# An antibody Fv against a DUF86 domain-containing protein

The target is a DUF86 domain-containing protein, or possibly one domain of it: MSRHTELRLLDMLDAIERIFSYAKGMRYNNFLTDRKTQDAIVRNIEIIGEAARGIPKTFRVDNPQIPWDEIIGMRNIIVHHYFGILLDVVWDIVKKELPKLKKQIKSIIKVN

The starting binder is an antibody Fv with a heavy chain (HC) and a light chain (LC): VH: QVQLKESGPGLVAPSQSLSITCTVSGFSGWLSGDNWVRQPPGKGLEWLGMISLTDIEFYNSALKSRLSISKDNSKSQVFLKMNSLHTDDTARYYCARRYLFALKYWGQGTTLTVSS VL: DIQMTQSPASLSASVGETVTITCRASGNVFKFLAWYQQKQGKSPQLLVYYADKLADGVPSRFSGSGSGTQYSLKINSLQPEDFGSYYCQHFFQRPLTFGGGTKLEIK

Folding the sequences together gives this model.
Amino acid sequence: MSRHTELRLLDMLDAIERIFSYAKGMRYNNFLTDRKTQDAIVRNIEIIGEAARGIPKTFRVDNPQIPWDEIIGMRNIIVHHYFGILLDVVWDIVKKELPKLKKQIKSIIKVN
Amino acid sequence: QVQLKESGPGLVAPSQSLSITCTVSGFSGWLSGDNWVRQPPGKGLEWLGMISLTDIEFYNSALKSRLSISKDNSKSQVFLKMNSLHTDDTARYYCARRYLFALKYWGQGTTLTVSS
Amino acid sequence: DIQMTQSPASLSASVGETVTITCRASGNVFKFLAWYQQKQGKSPQLLVYYADKLADGVPSRFSGSGSGTQYSLKINSLQPEDFGSYYCQHFFQRPLTFGGGTKLEIK
């Protein structure tokens, strides 16, 4: 694994950890009305996507357990207008998908 | 290769309740939610509701008082219940899984007839 | 709730013709709009998502366009397998309403 790839994986972990800090102890109904937390989480989801996009395609093909296309495409899902369905998508990412992604990235880094 | 299959009672009397089961297999990836859609004979598609990955339920506002969506993740099943059936609830009922900004995966549907 | 008004309700056309189907949303859906094809007796199949992106395996003679409240599906050079019903659906906010549908019939 190149140093560049490792740095991008660490960038993803850092953004994930920031999102977890922002959402700590928060319930769904509180999330829906907390625009500041929404903006902070969405910004870090974009950072995760940008970092993943910077990882070489050959590395991504070698690690198919990570849903690279979904991660990179999150920016196109999460635009400036996050209402209704987009907020429940963000909530699902934070509560269900990012914990899995964190474990997957840590596993990759540990092997190298 | 996501596959969905609906199973339901086929024929139900008015004022009774409907329960339909959707069995989902082969799923992988992000940004999903299980949706229910119905289609009366010769008519268009009507969105009924969905359940999110975090078990948050959303319903068609016109039908909300009669609908309930739930799931059992251990069995990979999603359930639709509808109370106080009318003859105009006769339709083909589909489960469909959202992927990104669309209902990408559809079951074959199951027909419900509400008749005396 | 955002309502989708789809037009025309039915359309007759010959093989080789080009047709356009439109959907109007009662409020801005910001390109969160999908198009589906449904052949007689079959489940709907996704054609277009995010207004203008073709789903995998969909022929390039299909194209979607639009923004704001106005969206279109264009089918160039109609083939026999293109006849059936077409539906739009928005994915911007709940409820995720469908348009009324367009039945495309062979002339």

The site is mostly helical. On the target, Met74, Ile77, Leu86, Val89 and Ile93 offer hydrophobic surface, among the acidic Glu70, Asp88, Asp92 and Glu97 and the basic Lys95 and Lys96. Pro67 and Ile85 sit in loops.

Numbering runs sequentially along each chain, rather than by an antibody scheme. Every structure and binding effect here comes from calculation, with no measurement behind it. Each trial is compared with the working design, the best one found up to that point.

## CDR-H2 and the surface around target Asp92

Trial 1 changes HC Thr54 to Ile, and predicted binding is much weaker. Thr54 lies against target Trp91, Asp92, Lys95 and Lys96, and hydrogen-bonds to Asp92 through both backbone and side chain. With Ile, the complex cannot be modelled reliably. Ile keeps the branched shape but is larger and has no hydroxyl, which suggests that a small hydrogen-bond donor matters here.

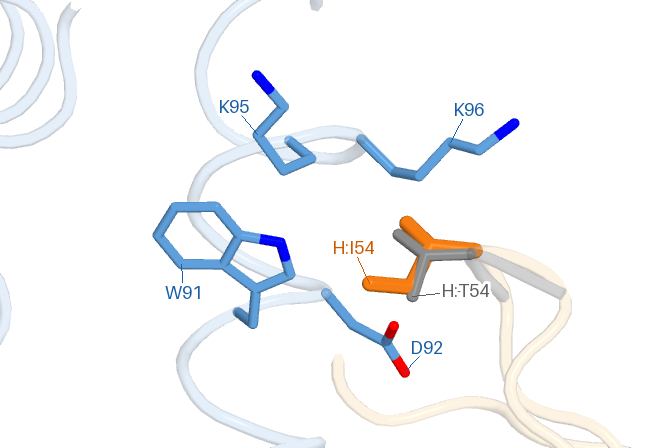
HC Thr54 to Ile, with the old side chain gray, the new one orange, and target Trp91, Asp92, Lys95 and Lys96 blue. Only one of the repeated predictions is pictured each time, with dashes for its possible hydrogen bonds; the text follows the consensus of the predictions, so the two can differ.

Trial 2 combines HC Thr54 to Tyr with LC Arg94 to Gln. The modelled interaction gets far weaker, and the binder has no dependable placement. Tyr has a hydroxyl, but at the end of a long ring, probably too far out to serve target Asp92. Gln also gives up the charge behind the salt bridge from LC Arg94, in CDR-L3, to target Asp88. Either substitution could contribute.

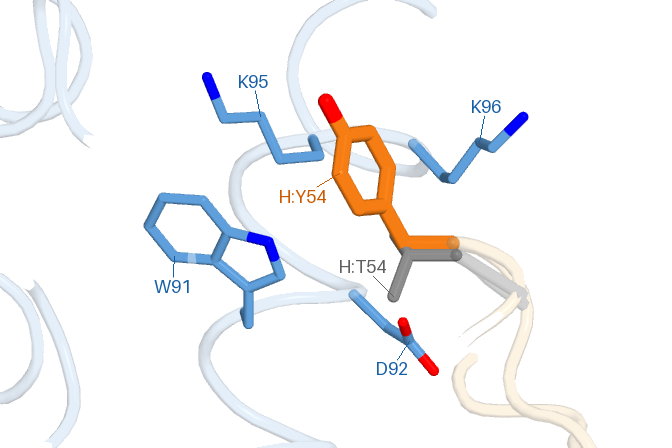
HC Thr54 to Tyr, shown with target Trp91, Asp92, Lys95 and Lys96.

In trial 3, HC Thr54 to Val, HC Phe58 to Leu and LC Phe30 to Leu together weaken predicted binding severely. The pose is too uncertain to read. Val is nearly Thr with a methyl in place of the hydroxyl, so the result fits a need for that group. However, the rings of HC Phe58 on target Asp88 and LC Phe30 on target His81 disappear too, so it is not a clean test.

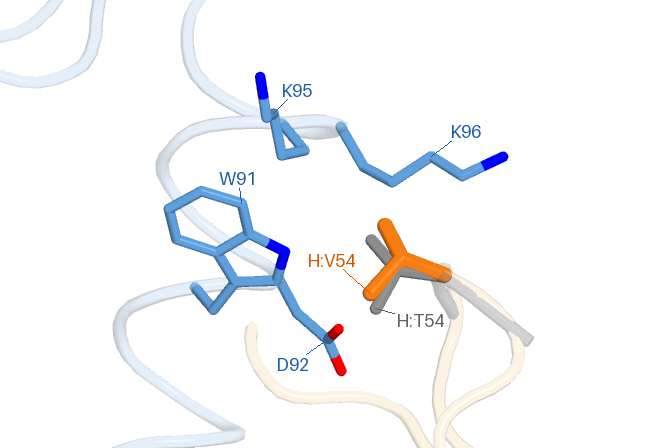
HC Thr54 to Val, beside target Trp91, Asp92, Lys95 and Lys96.

Trial 4 brings HC Leu53 to Ile, HC Phe58 to Tyr and LC Phe92 to Pro, and predicted binding is far weaker. Ile53 still touches target Asp92, Lys96 and Glu97, but lacks Leu's backbone hydrogen bond to Asp92, and HC Thr54 loses its backbone bond too. Tyr58 trades packing on target Asp88 for a hydrogen bond to Tyr28, while Pro92 meets target Ile85 and Leu86 instead of Phe83. A disturbed CDR-H2 backbone may outweigh the new contacts, though no single substitution can be blamed.

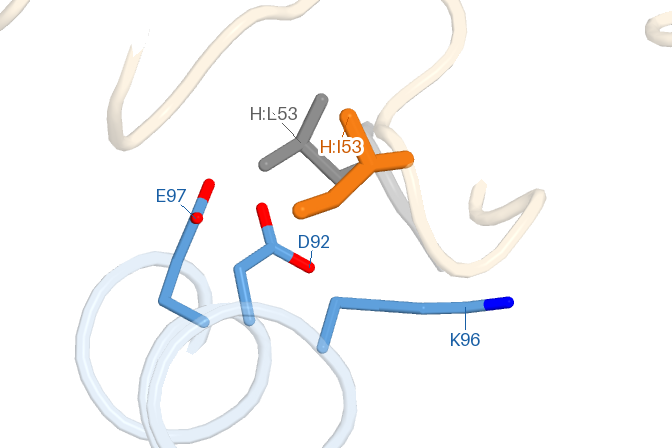
HC Leu53 to Ile, with target Asp92, Lys96 and Glu97.

Trial 5 changes HC Leu53 to Asn alone, leaving predicted binding about the same. Asn only grazes the target residues that Leu packed against and drops the backbone bond to Asp92, while HC Arg98 gains a salt bridge to target Asp88. Either the gain offsets the loss or Leu's contacts count for little. The starting sequence remains the working design.

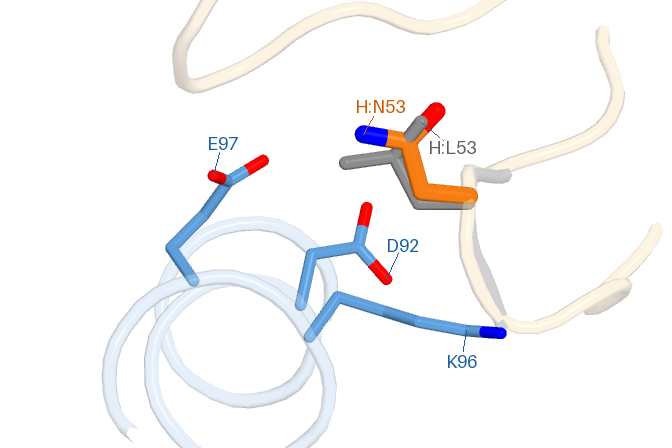
HC Leu53 to Asn, with target Asp92, Lys96 and Glu97.

## The LC loops and nearby HC positions

Trial 6 takes LC Phe32 to Arg, in CDR-L1, and the modelled interaction gets much weaker. Phe rests on target Val79, whereas Arg makes only glancing contact with target Asn76, Ile77, His80 and Leu86. LC Phe30 also comes off target His81. The likely trouble is a charge placed on a partly hydrophobic surface with no acidic partner.

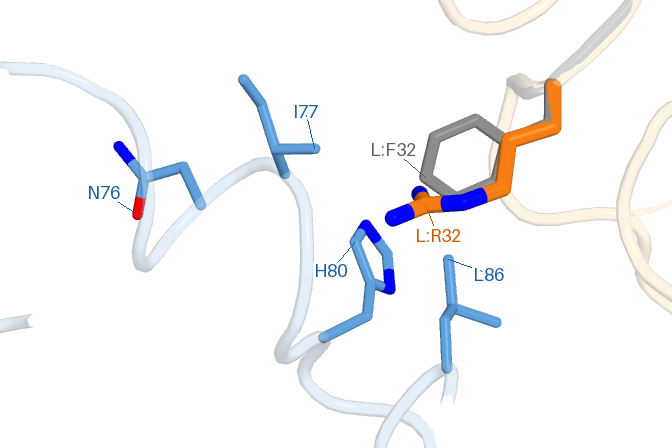
LC Phe32 to Arg, with the old binder laid onto the new pose and target Asn76, Ile77, His80 and Leu86 drawn.

Trial 7 makes HC Leu100 to Phe, LC Phe92 to Asn and LC Leu96 to Trp, with essentially no change in predicted binding. Leu100, in CDR-H3, has no consistent contact, but Phe reaches target Glu70, Gly73, Met74 and Ile77. Meanwhile, the LC positions let go of target Phe83 and Ile85, HC Trp30 leaves target Met74, and HC Leu53 loses its backbone bond. Gains and losses may cancel, and the variant is not kept.

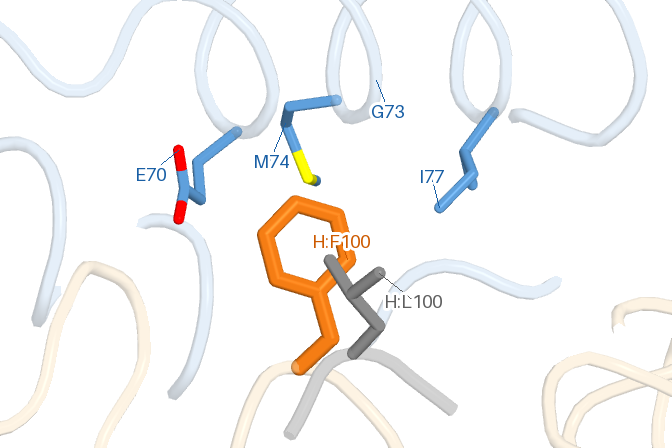
HC Leu100 to Phe, with target Glu70, Gly73, Met74 and Ile77.

With HC Ile56 to Pro and LC Phe92 to Ile, trial 8 gives much weaker predicted binding. The original residues contact target Tyr28 and Phe83, respectively, and the variant finds no trustworthy pose. Pro restricts the backbone close to HC Thr54 and could distort CDR-H2, but its effect cannot be separated from the LC substitution.

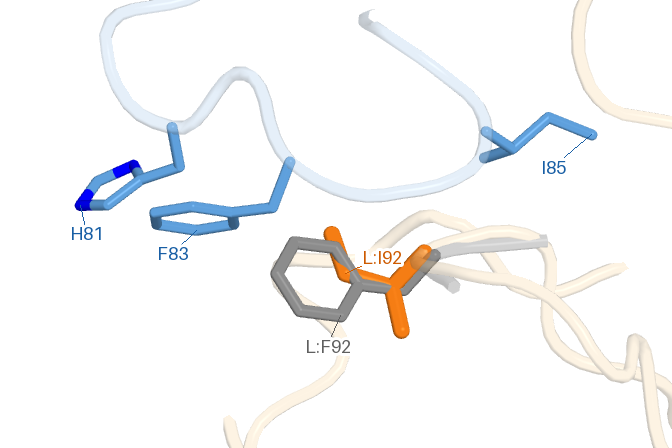
LC Phe92 to Ile, with the variant laid onto the earlier design's pose and target His81, Phe83 and Ile85 drawn.

Trial 9 changes only HC Ile56 to Gly, and predicted binding is weaker. The contact with target Tyr28 vanishes with the side chain, and HC Trp30 slips off target Met74. Ile probably both covers the Tyr ring and steadies the loop, neither of which the flexible Gly can do.

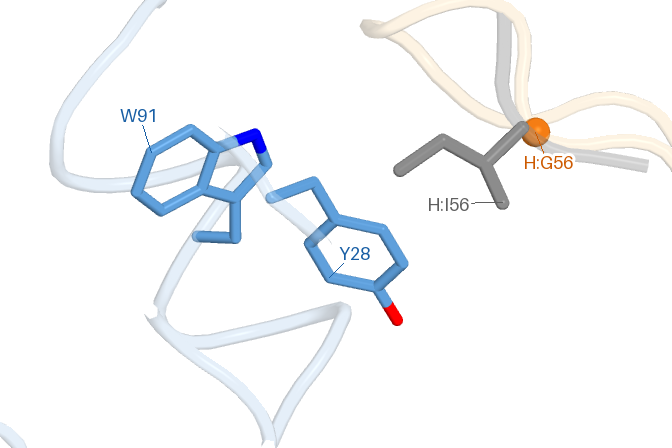
HC Ile56 to Gly, with target Tyr28 and Trp91.

## The HC loops along the target helices

Trial 10 changes HC Trp30 to Phe, in CDR-H1, and predicted binding is stronger. Trp spreads across target Pro67, Glu70, Ile71, Met74, Ile93, Glu97, Leu98 and Leu101, while Phe keeps only Pro67, Glu70, Met74 and Glu97. Next door, HC Leu31 gains packing on target Asp92 and Glu97 and a backbone hydrogen bond to Glu97. The smaller ring seems to let the loop seat better, even though HC Leu53 loses its backbone bond and LC Phe30 leaves target His81. Phe30 enters the HC of the working design.

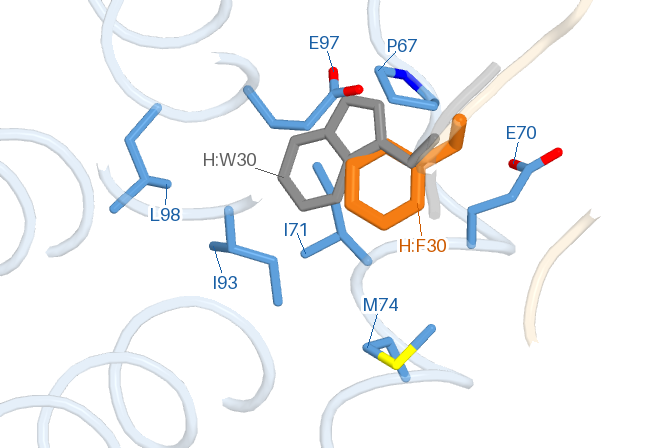
HC Trp30 to Phe, among target Pro67, Glu70, Ile71, Met74, Ile93, Glu97 and Leu98.

Trial 11 pairs HC Thr54 to His with HC Phe58 to Val, and the modelled interaction gets far weaker. No reliable complex emerges. His can donate a hydrogen bond, but its ring probably cannot fit against target Asp92 as Thr does. Val also removes the ring lying on target Asp88, so the cause may be shared.

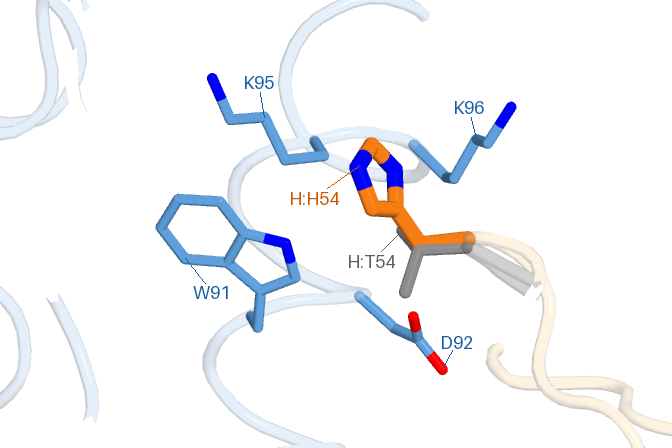
HC Thr54 to His, with target Trp91, Asp92, Lys95 and Lys96.

In trial 12, HC Leu31 to Arg makes predicted binding much weaker. Leu packs against target Val89, Asp92, Ile93 and Glu97. Arg retains only the packing on Glu97, loses the backbone bond and brings its charge near target Lys100. The binder shifts, breaking the HC Arg98 salt bridge to target Asp92 and the HC Tyr99 hydrogen bond to target Glu70. Despite the nearby acids, this position appears to need hydrophobic packing.

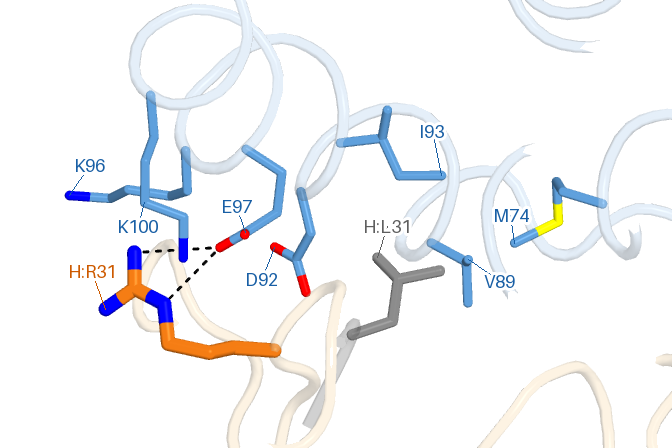
HC Leu31 to Arg, with target Met74, Val89, Asp92, Ile93, Lys96, Glu97 and Lys100.

Trial 13 combines HC Ser52 to Thr with HC Leu100 to Met, and the modelled interaction gets stronger. Leu100 only brushes target Met74, whereas the longer, flexible Met settles against both Glu70 and Met74. Thr52 touches target Asp92 lightly, as Ser did, and now skims Asp88 too, while HC Leu53 regains its backbone bond to Asp92. Better packing and a steadier CDR-H2 are both plausible reasons, and both substitutions are carried forward.

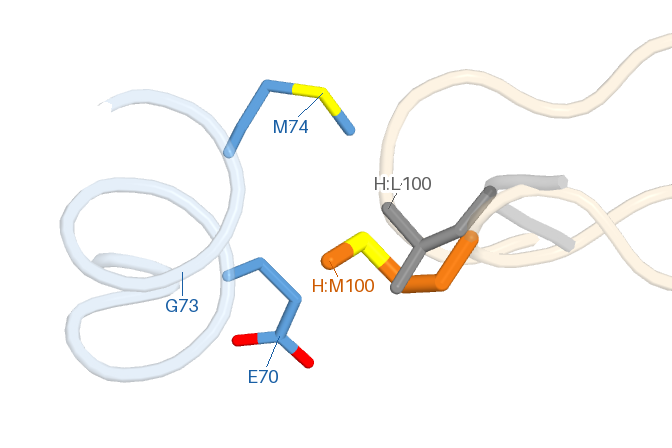
HC Leu100 to Met, with target Glu70, Gly73 and Met74.

Trial 14 changes HC Leu53 to Glu, and predicted binding is weaker. Glu stays against target Lys96 but loses Asp92 and sits close to the like-charged Glu97. HC Thr54 loses its backbone bond to Asp92 as well. Since neutral Asn was tolerated earlier, charge repulsion is a likelier cause than the loss of Leu itself.

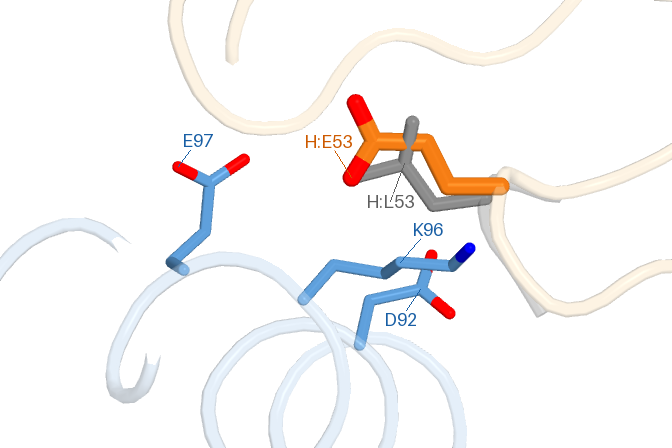
HC Leu53 to Glu, with target Asp92, Lys96 and Glu97.

## CDR-H3 and its neighbours around target Met74 and Ile77

In trial 15, HC Met100 to Lys weakens the modelled interaction. Lys might be expected to pair with target Glu70, but it scarcely reaches it and gives up Met74. HC Leu31 and Phe101 also lose target Met74, and HC Arg98 loses its salt bridge to Asp92. A charge here seems to unsettle a shared hydrophobic cluster.

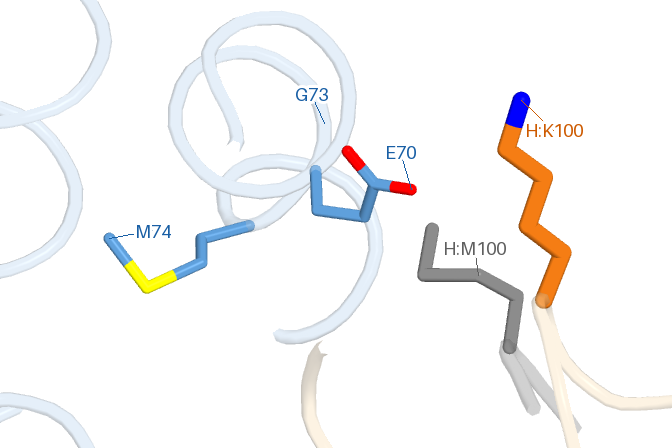
HC Met100 to Lys, with target Glu70, Gly73 and Met74.

Trial 16 makes HC Gly29 to Val, HC Leu31 to Phe and HC Phe101 to Tyr, and predicted binding is far weaker. Val29, like Gly, hardly meets target Glu97. Phe31 reaches target Ile77 but abandons Asp92 and Glu97, backbone bond included. Tyr101 holds target Ile77 and Leu86 but loses Met74 and Val89, and HC Met100 also leaves Met74. The added bulk may crowd the cluster, although the three effects cannot be separated.

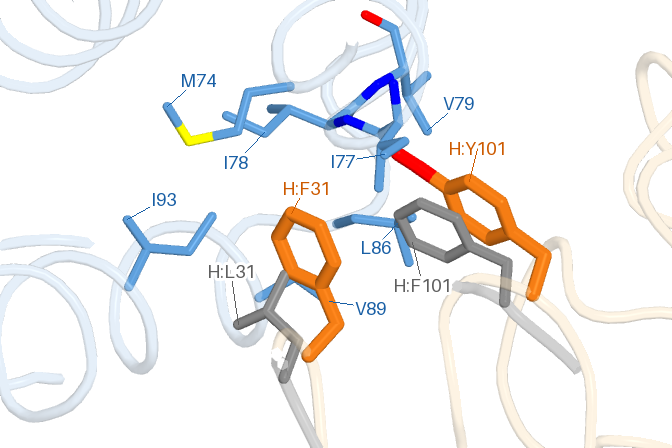
HC Leu31 to Phe and HC Phe101 to Tyr, with target Met74, Ile77, Ile78, Val79, Leu86, Val89 and Ile93.

Trial 17 brings HC Arg98 to Tyr, LC Phe32 to Val and LC Phe92 to Ala, and predicted binding is stronger. Tyr98 exchanges the salt bridge to target Asp92 for light contact with Val89 and Asp92. LC Phe32, by now packed on target Ile77, His81 and Leu86, gives way to a Val that merely grazes Ile77 and His81. Ala92, like the Phe before it, is marginal near target Ile85.

These local contacts do not explain the gain. Elsewhere, though, HC Phe30 picks up target Ile71, HC Met100 reaches Gly73, and LC Phe30 meets Ile85, so the smaller LC side chains may allow a better overall fit. All three substitutions are kept, with none individually credited.

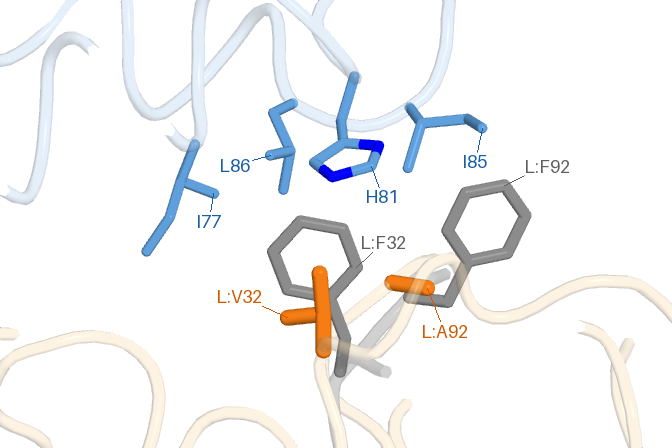
LC Phe32 to Val and LC Phe92 to Ala, with target Ile77, His81, Ile85 and Leu86.

## The whole interface

The best design overall is the one from trial 17: VH: QVQLKESGPGLVAPSQSLSITCTVSGFSGFLSGDNWVRQPPGKGLEWLGMITLTDIEFYNSALKSRLSISKDNSKSQVFLKMNSLHTDDTARYYCARYYMFALKYWGQGTTLTVSS VL: DIQMTQSPASLSASVGETVTITCRASGNVFKVLAWYQQKQGKSPQLLVYYADKLADGVPSRFSGSGSGTQYSLKINSLQPEDFGSYYCQHFAQRPLTFGGGTKLEIK

It carries HC Trp30 to Phe, Ser52 to Thr, Arg98 to Tyr and Leu100 to Met, along with LC Phe32 to Val and Phe92 to Ala. Its predicted binding is far stronger than that of the start, and its interface is modelled with confidence.

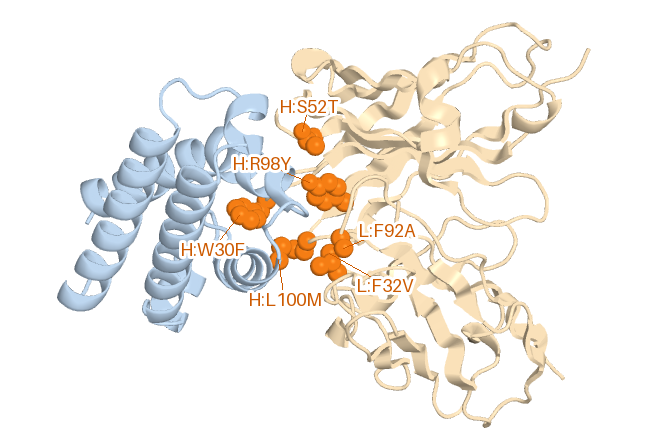
The final complex, with the target pale blue, the binder pale orange, and side chains that differ from the start as orange spheres.

## What this target wants

The predictions favor uncharged, well-fitted side chains around target Met74. On the HC, that means Phe rather than Trp at 30, Leu at 31 with its backbone bonded to target Glu97, Met at 100, and Phe at 101 extending to target Ile77, Leu86 and Val89. At target Asp92 they favor the small hydroxyl-bearing HC Thr54, since every variant replacing it loses a reliable pose. HC Ile56 supplies useful cover for target Tyr28, while HC 53 accepts either Leu or neutral Asn.

The best model also keeps HC Tyr99 bonded to target Glu70, HC Phe58 and LC Arg94 on target Asp88, and LC Phe30 and Tyr50 bonded to target His81, though none is tested alone. Small residues at LC 32 and 92 are favored in combination with HC Tyr98.

The predictions argue against positive charge at HC 31, HC 100 and LC 32, negative charge at HC 53, Gly at HC 56, and probably extra bulk in the Met74 cluster. On this surface they favor a close fit of the loops over larger side chains or charges placed near the target's acids.